The binder covered one face of the N-terminal helix of translation initiation factor 2 subunit beta, from an unclassified Klosneuvirinae virus. This face is largely hydrophobic, with charged side chains along its edges. The starting design, a 73-residue minibinder, laid its first two helices against it and also touched the target's C-terminal region. All structures and outcomes here came from computation, and no affinity was measured.

Target sequence: MPYDIETLVERFHTLFLVTTGGKKVGKSKAVIKTPDIQIQNRKMQINNFTAVCASIHRDPEHLSTFMASELQKETSISANGTLVIHGTYKKSDIEGKIIKYVLEFVQCKMCKQHDTKIEKENRITYINCNKCFSRNAL

Starting binder: SNLSPEEIEINIRELLKEGRIILYYLIKEGSERALEIARNLRFMMKKLEKMAQNEELLKEVEEFRKKIEEYEN

Folding the sequences together gives this model.
Amino acid sequence: MPYDIETLVERFHTLFLVTTGGKKVGKSKAVIKTPDIQIQNRKMQINNFTAVCASIHRDPEHLSTFMASELQKETSISANGTLVIHGTYKKSDIEGKIIKYVLEFVQCKMCKQHDTKIEKENRITYINCNKCFSRNAL
Amino acid sequence: SNLSPEEIEINIRELLKEGRIILYYLIKEGSERALEIARNLRFMMKKLEKMAQNEELLKEVEEFRKKIEEYEN
Repeated sequence: MPYDIETLVERFHTLFLVTTGGKKVGKSKAVIKTPDIQIQNRKMQINNFTAVCASIHRDPEHLSTFMASELQKETSISANGTLVIHGTYKKSDIEGKIIKYVLEFVQCKMCKQHDTKIEKENRITYINCNKCFSRNAL
Repeated sequence: SNLSPEEIEINIRELLKEGRIILYYLIKEGSERALEIARNLRFMMKKLEKMAQNEELLKEVEEFRKKIEEYEN
């Protein structure tokens, strides 16, 4: 029998959101705030780093640690909210790592929207979607 | 936005109906994608359990969640 499971799931999610009082969290037209990447003093800087993290509802330390691991370089967050990366890279490489982070830790696995939160429950870390209210283990 | 208790009950019953259809097709597909969908469906049923005020309806939601768990295992 022909069926389209993705269509059935989408209908289900729509009714689920209506039923659970899914908040009309403003539709995210821009998934992530554009990083302001500059090269200064032979280091890469993201001058609006905390704003970027806030736009995806993530702790700056979590993304900073991911960046350090991916680039194999030391990173730090300055008092004015700037991420400093010890090394020189193409801006596109830095942007690519941020996109990878979003796909791995921010994007809802069910509806592919990016308005999500990380929560820990019973030693398991979850991505909780503010749009479809699904939970996905990391 | 805000639904009456009666509207919530009606919607939960419709969600059960649609969920049972979805699970039927997930079992037939048997893919990793199907298991991912089943896991998320189970979580959504757990949330509906906290909203069902009718005792009979709560039992139906719990029973369906357990069927999803059986498929996942």

## Variant 1: Gly19Ala

Under Gly19Ala, predicted binding was essentially unaffected. Gly19, in the binder's first helix, only grazed the target's Phe12, whereas alanine rested its methyl group on the ring. The extra contact brought no clear benefit, and the starting design stayed.

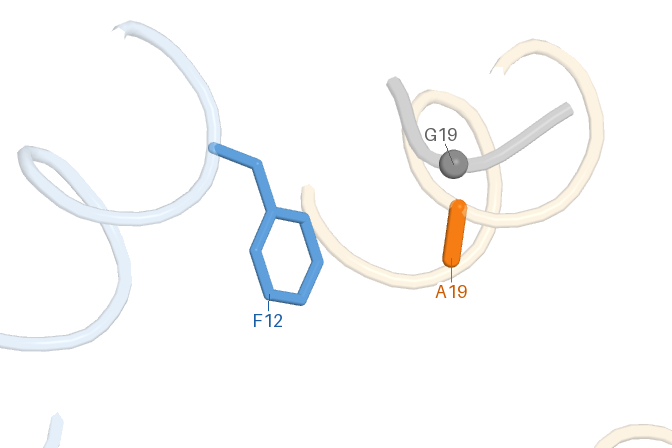
Gly19Ala beside the target's Phe12, with the old side chain in gray, the new one in orange and target residues in blue. Dashes in these pictures mark polar contacts in a single prediction; only those that persist from model to model count as bonds in the text.

## Variant 2: Leu26Ile

Edited by Leu26Ile, the binder was predicted to bind about as strongly as before. Both isomers packed against the target's Ile5, so this spot seemed indifferent to where the side chain branched. Leucine was retained.

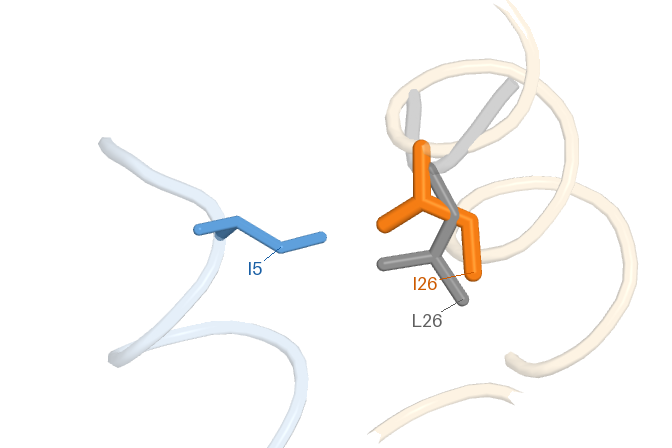
Leu26Ile and the target's Ile5, with the old binder laid onto the new pose.

## Variant 3: Glu18Trp and Met45Tyr

With Glu18Trp and Met45Tyr, the target was predicted to find the binder a much unchanged partner. Tryptophan traded a salt bridge with the target's Arg11 for packing against it, while tyrosine, in the second helix, took over methionine's contact with Phe12. Opposing effects could have cancelled, and neither edit was kept.

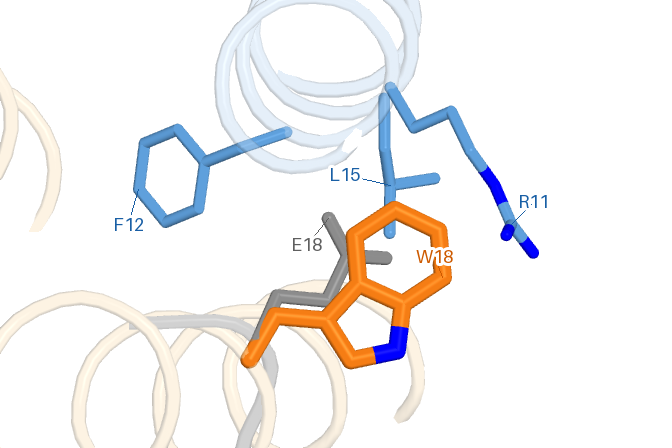
Glu18Trp among the target's Arg11, Phe12 and Leu15.

## Variant 4: Met44Arg and Lys47Tyr

Met44Arg with Lys47Tyr was computed to be far more favorable. Arginine preserved methionine's packing on the target's Phe12, His13 and Phe16 and added a hydrogen bond to His13. Like lysine, tyrosine lay against Phe16 and Thr20, but it left Phe133, reached Val31, Ile99 and Leu103, and hydrogen-bonded to His114. Each new side chain offers a nonpolar body with a polar tip, which plausibly suits a hydrophobic patch bordered by histidines.

The pose shifted too. The binder's Asn2 gained a hydrogen bond to the target's Met110 backbone, Asn40 gained one to Thr34, and Arg42 formed a salt bridge with Glu95. The credit could not be divided between the edits, and both were carried forward in the best design so far.

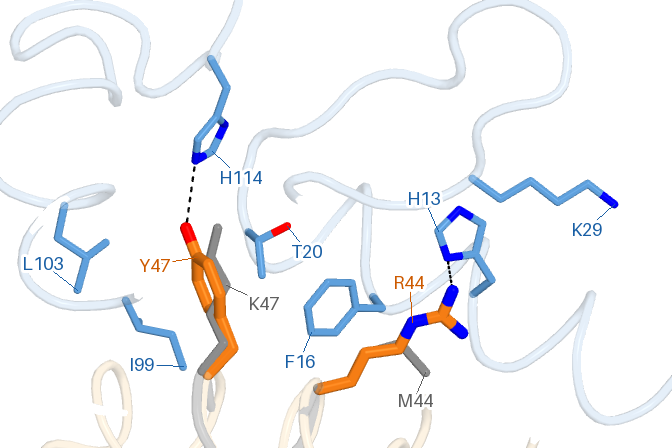
Met44Arg and Lys47Tyr near the target's His13, Phe16, Ile99, Leu103 and His114, with the old binder laid onto the new pose.

## Variant 5: Ile21Phe and Arg42Asn

With Ile21Phe and Arg42Asn in place, the modelled binder bound far worse. Ile21 had just brushed the target's Leu8, and phenylalanine packed on both Leu8 and Met1. Asparagine, short and neutral, lost Arg42's salt bridge to the target's Glu95, and the binder's Lys46 and Lys50 came off Ser92 and Gly96. Loosening on that side may have outweighed the added packing, although neither edit was tested alone.

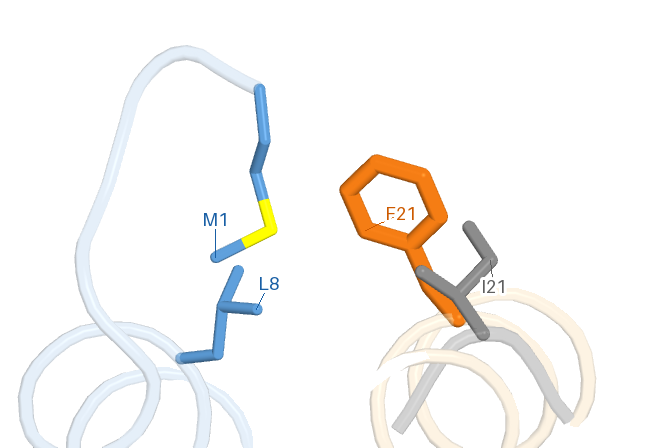
Ile21Phe beside the target's Met1 and Leu8.

## Variant 6: Arg44Leu

Under Arg44Leu, predicted binding was worse than for the best design so far. Leucine still packed on the target's Phe12 and Phe16 and picked up Val31, but it lost His13, which hydrogen-bonded to the binder's Asn40 instead. The binder's Lys50 also moved from Gly96 and Ile99 to Leu103. This single edit suggested that arginine's reach and polar tip contributed something that hydrophobic packing could not replace.

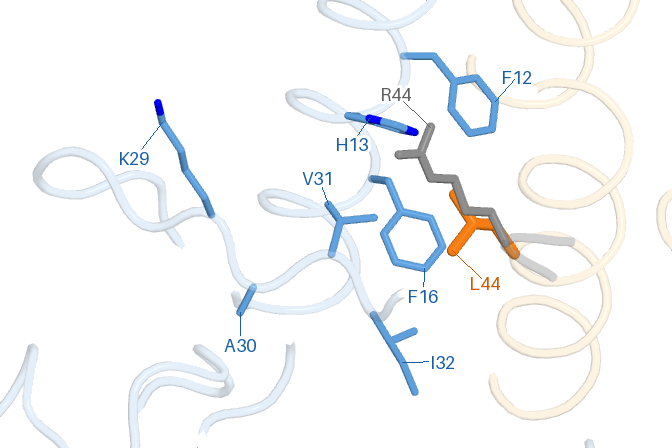
Arg44Leu among the target's Phe12, His13, Phe16 and Val31.

## Variant 7: Asn11His and Glu69Ile

Edited by Asn11His and Glu69Ile, the binder was expected to bind far less strongly. Histidine reproduced asparagine's packing on the target's Leu15 and Thr19 and its hydrogen bond to Thr19. Glu69, in the binder's third helix, had only skimmed the target's Ser92, and isoleucine made no lasting contact. These small differences did not explain the drop.

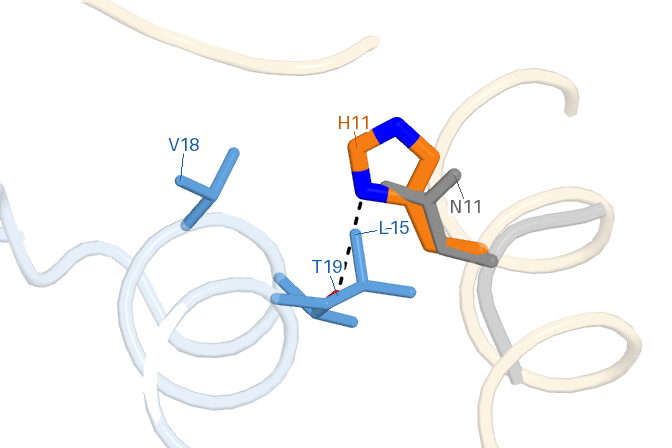
Asn11His beside the target's Leu15, Val18 and Thr19.

## Variant 8: Glu69Phe

Glu69Phe made the binder a far looser partner in the prediction. Phenylalanine gave up glutamate's faint contact with the target's Ser92, and the pose shifted. The binder's Asn40 and Arg44 met the target's Ser134 and Cys132, while the links from Asn2 to Met110, Asn40 to Thr34 and Arg42 to Glu95 disappeared. Glu69 thus seemed to matter indirectly, perhaps by helping to maintain the pose.

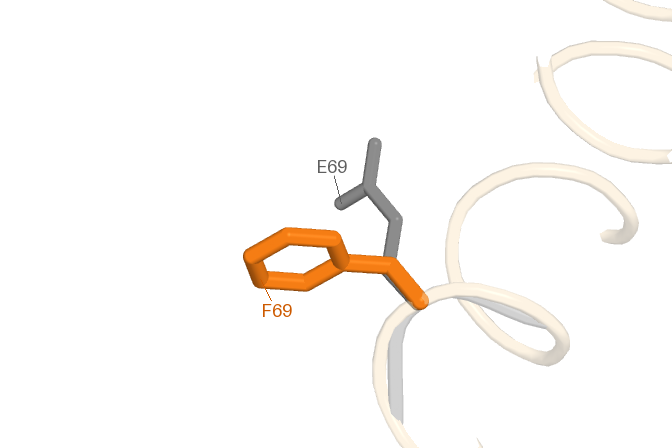
Glu69Phe, with the old binder laid onto the new pose and no target residue close enough to draw.

## Variant 9: Ile37Tyr

Ile37Tyr was computed to be strongly unfavorable. Ile37, in the second helix, had packed on the target's Val9. With tyrosine, the binder could not be placed reliably, so crowding by the larger ring was only a possible explanation.

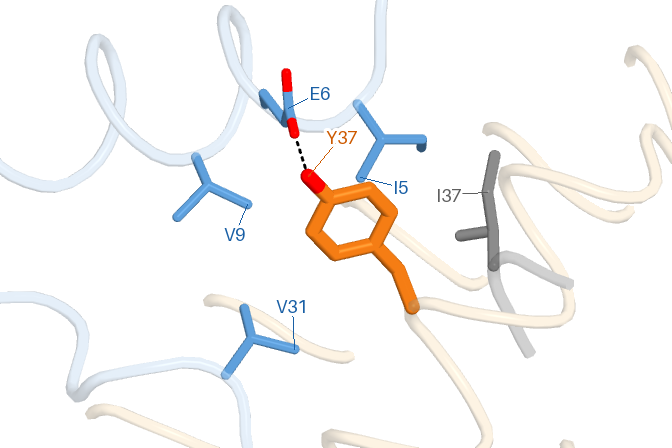
Ile37Tyr near the target's Ile5, Glu6, Val9 and Val31.

## Variant 10: Ile8Thr and Ile22Val

With Ile8Thr and Ile22Val in place, the binder was predicted to bind worse. Threonine lost Ile8's marginal contact with the target's Thr19. Ile22 had nestled among the target's Ile5, Leu8, Val9 and Phe12, but valine reached only Leu8, which the binder's Ile21 now also packed against. An underfilled hydrophobic site was the likelier cause, though the edits were not separated.

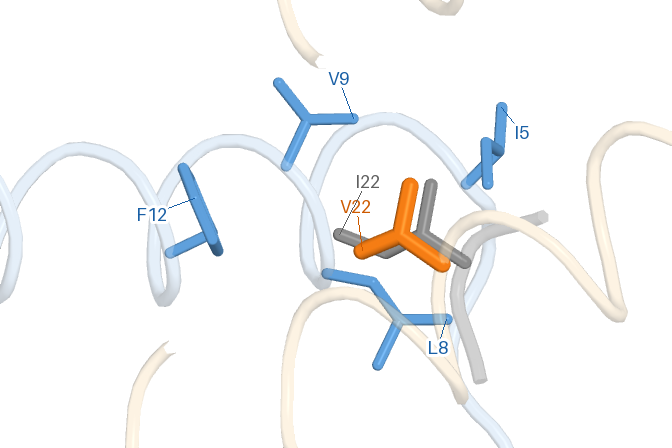
Ile22Val among the target's Ile5, Leu8, Val9 and Phe12.

## Variant 11: Glu69Lys

Under Glu69Lys, modelled binding was far worse. Lysine lost the light touch on the target's Ser92 and found no steady partner. The pose moved, separating the binder's Asn2, Glu18 and Asn40 from the target's Met110, Arg11 and Thr34. Since both an aromatic and a positive side chain fared badly, glutamate's negative charge may have mattered, but its direct contact could not account for this.

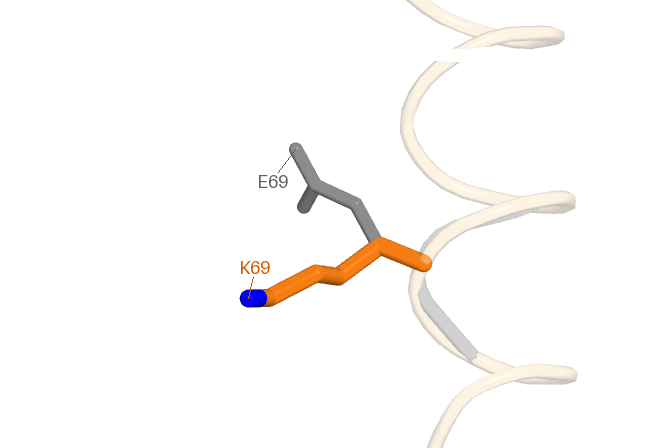
Glu69Lys, with the old binder laid onto the new pose and no target residue near enough to show.

## Variant 12: Arg33Asn and Asn40Leu

Edited by Arg33Asn and Asn40Leu, the binder was predicted to bind much less strongly. Position 33 lost its salt bridge to the target's Glu6, and position 40 exchanged a hydrogen bond to Thr34 for packing on Ser134. In the shifted pose, the binder's Asn2, Arg42 and Phe43 also left Met110, Glu95 and Ile32. Either lost polar link might have helped to align the second helix.

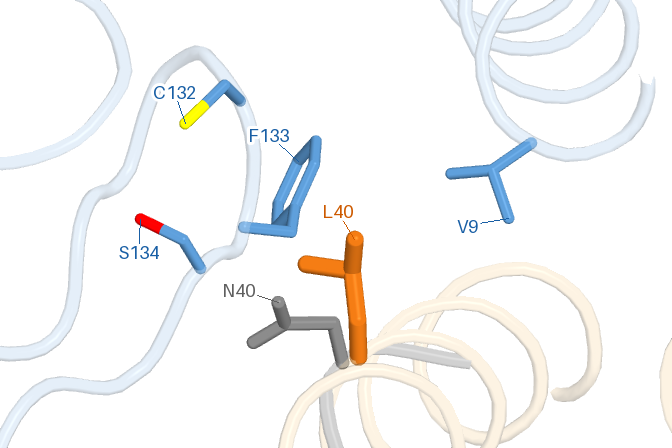
Asn40Leu near the target's Val9, Cys132, Phe133 and Ser134, with the old binder laid onto the new pose.

## Variant 13: Leu26Glu and Arg44Leu

With Leu26Glu and Arg44Leu, the target was expected to find the binder a far looser partner. Glutamate abandoned the packing on the target's Ile5, while Leu44 touched Leu8 and Phe12 but lost His13 and Phe16. The binder's Asn2 and Met51 also left Met110 and Thr19. Arg44Leu alone had cost less, suggesting that a charge opposite Ile5 did further harm.

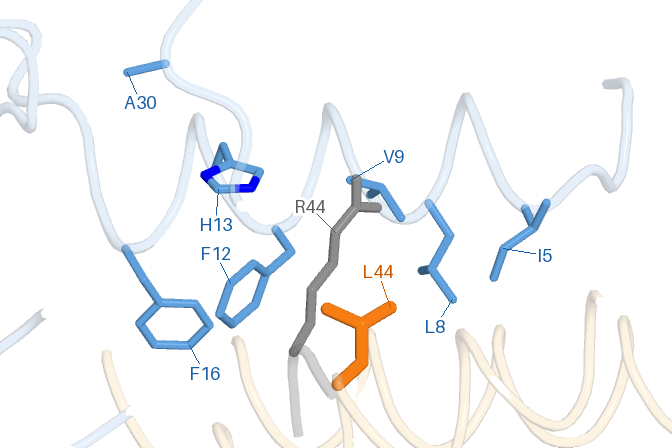
Arg44Leu near the target's Leu8, Phe12, His13 and Phe16.

## Variant 14: Arg33Leu and Arg44Met

Arg33Leu with Arg44Met was strongly unfavorable in the prediction. Leucine could not keep the salt bridge to the target's Glu6. Methionine packed on Phe12, Phe16 and Ala30 but ceded the His13 hydrogen bond to the binder's Asn40, and Tyr47 lost the target's Leu103. This fitted a role for both arginines without separating their contributions.

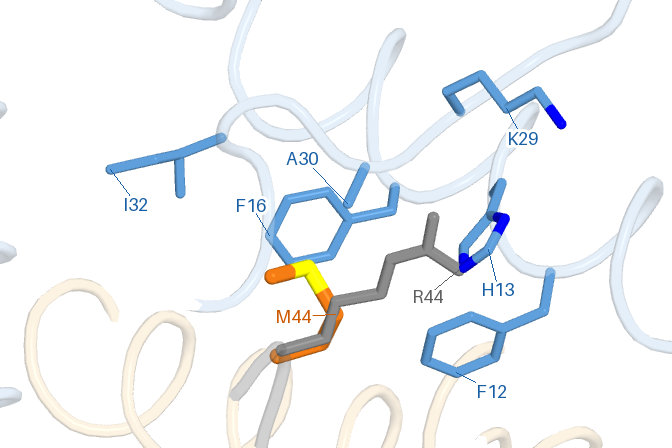
Arg44Met among the target's Phe12, His13, Phe16 and Ala30.

## Variant 15: Leu48Asn

With Leu48Asn in place, the binder was predicted to bind far worse. Leu48 had rested on the target's Phe16, and the variant gave no dependable pose. A small polar amide was probably a poor substitute against that aromatic ring.

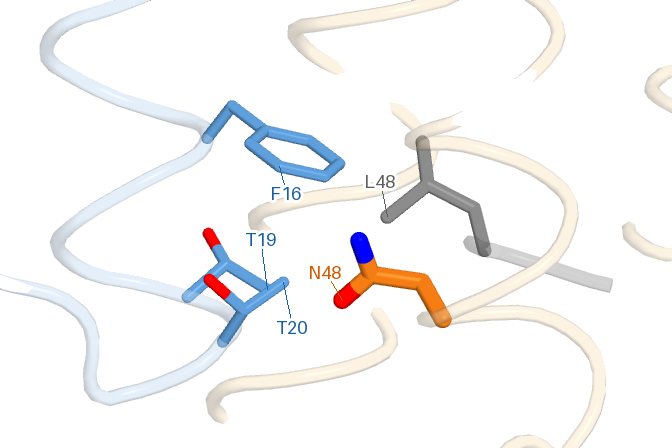
Leu48Asn near the target's Phe16, Thr19 and Thr20, with the variant laid onto the earlier design's pose.

## Variant 16: Ile22Ala

Under Ile22Ala, computed binding was far worse. Alanine removed most of the side chain that had fitted among the target's Ile5, Leu8, Val9 and Phe12, and the binder's placement became uncertain. As with valine, the site appeared underfilled, and here no second edit clouded the result.

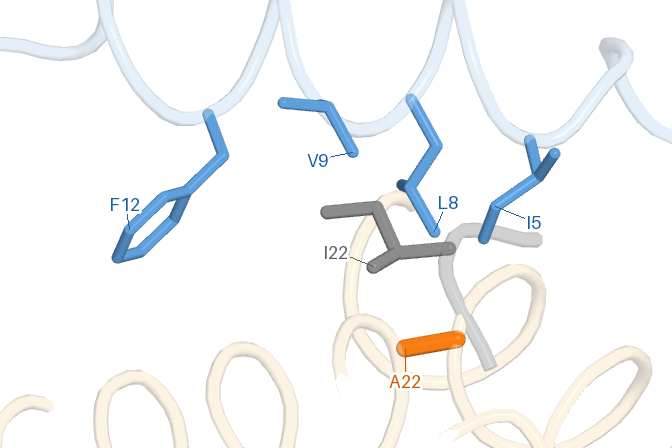
Ile22Ala facing the target's Ile5, Leu8, Val9 and Phe12.

## Variant 17: Lys46Val

Edited by Lys46Val, the binder was predicted to bind more strongly. Lysine had stretched across the target's Ser92, Glu95 and Ile99 without forming a salt bridge. Valine touched only Glu95, and Arg65, from the binder's third helix, now packed on Ser92. The shorter side chain may have made room for it, though the contacts did not settle the reason. This became the best design so far.

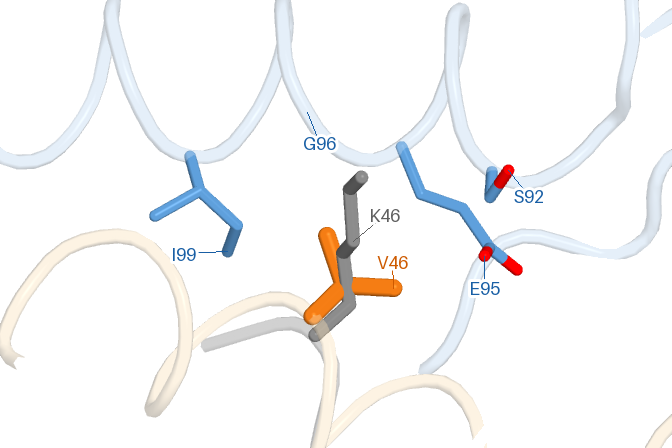
Lys46Val beside the target's Ser92, Glu95, Gly96 and Ile99.

## Variant 18: Leu3Ile and Ile22Trp

Leu3Ile and Ile22Trp made the binder a far looser partner in the model. In the N-terminal loop, Ile3 only grazed the target's Val18 and Thr19, where leucine had packed. Tryptophan kept the contacts with Leu8, Val9 and Phe12 and hydrogen-bonded to the Leu8 backbone, while the binder's Ile21 replaced Tyr25 against Leu8. The indole may have been too bulky, but Leu3Ile could also have contributed.

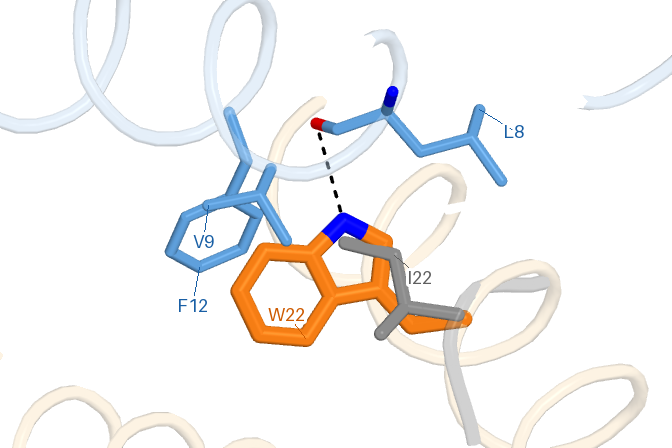
Ile22Trp against the target's Leu8, Val9 and Phe12.

## Variant 19: Glu18Asp

Glu18Asp had little predicted effect. Glutamate had by now been hydrogen-bonding to the target's Phe12 backbone, whereas the shorter aspartate formed a salt bridge with Arg11. One polar contact seemed about as good as the other, and glutamate stayed.

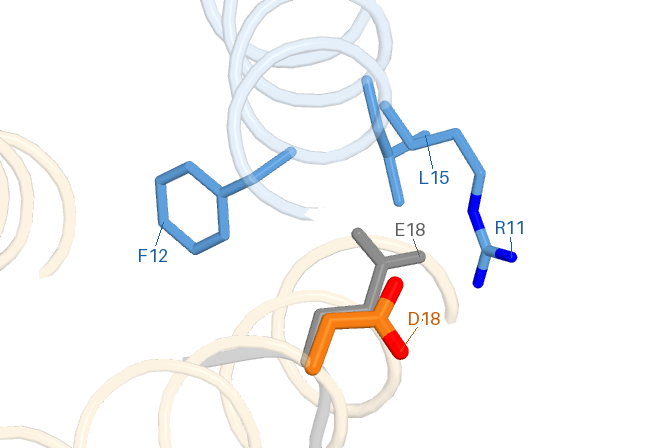
Glu18Asp near the target's Arg11, Phe12 and Leu15.

## What the target wants

The best design overall was variant 17, carrying Met44Arg, Lys46Val and Lys47Tyr. Its interface was modelled with confidence, and it was predicted to bind far better than the start.

Final binder: SNLSPEEIEINIRELLKEGRIILYYLIKEGSERALEIARNLRFRMVYLEKMAQNEELLKEVEEFRKKIEEYEN

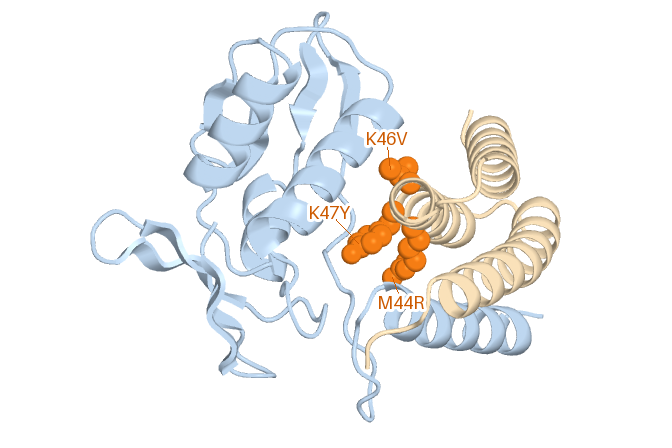
The final complex, with the target in pale blue, the binder in pale orange and the side chains that differ from the start as orange spheres.

The predictions favored well-fitted aliphatic side chains along the target's N-terminal helix: leucine or isoleucine at binder position 26 against Ile5, Ile22 among Leu8, Val9 and Phe12, Ile37 on Val9, and Leu48 on Phe16. Beside these, they favored residues that both pack and hydrogen-bond, with Arg44 reaching the target's His13 and Tyr47 spanning Phe16, Ile99, Leu103 and His114. Compact valine did better than lysine at position 46, while positions 18 and 19 tolerated the changes tried.

The predictions also favored keeping the binder's Arg33, Asn40 and Arg42 opposite the target's Glu6, Thr34 and Glu95, though that evidence came from paired edits. The changes they discouraged were shrinking Ile22, putting a large ring at 37 or perhaps 22, making 48 or probably 26 polar, removing the polar tip at 44, and replacing Glu69, however slight its contact with the target.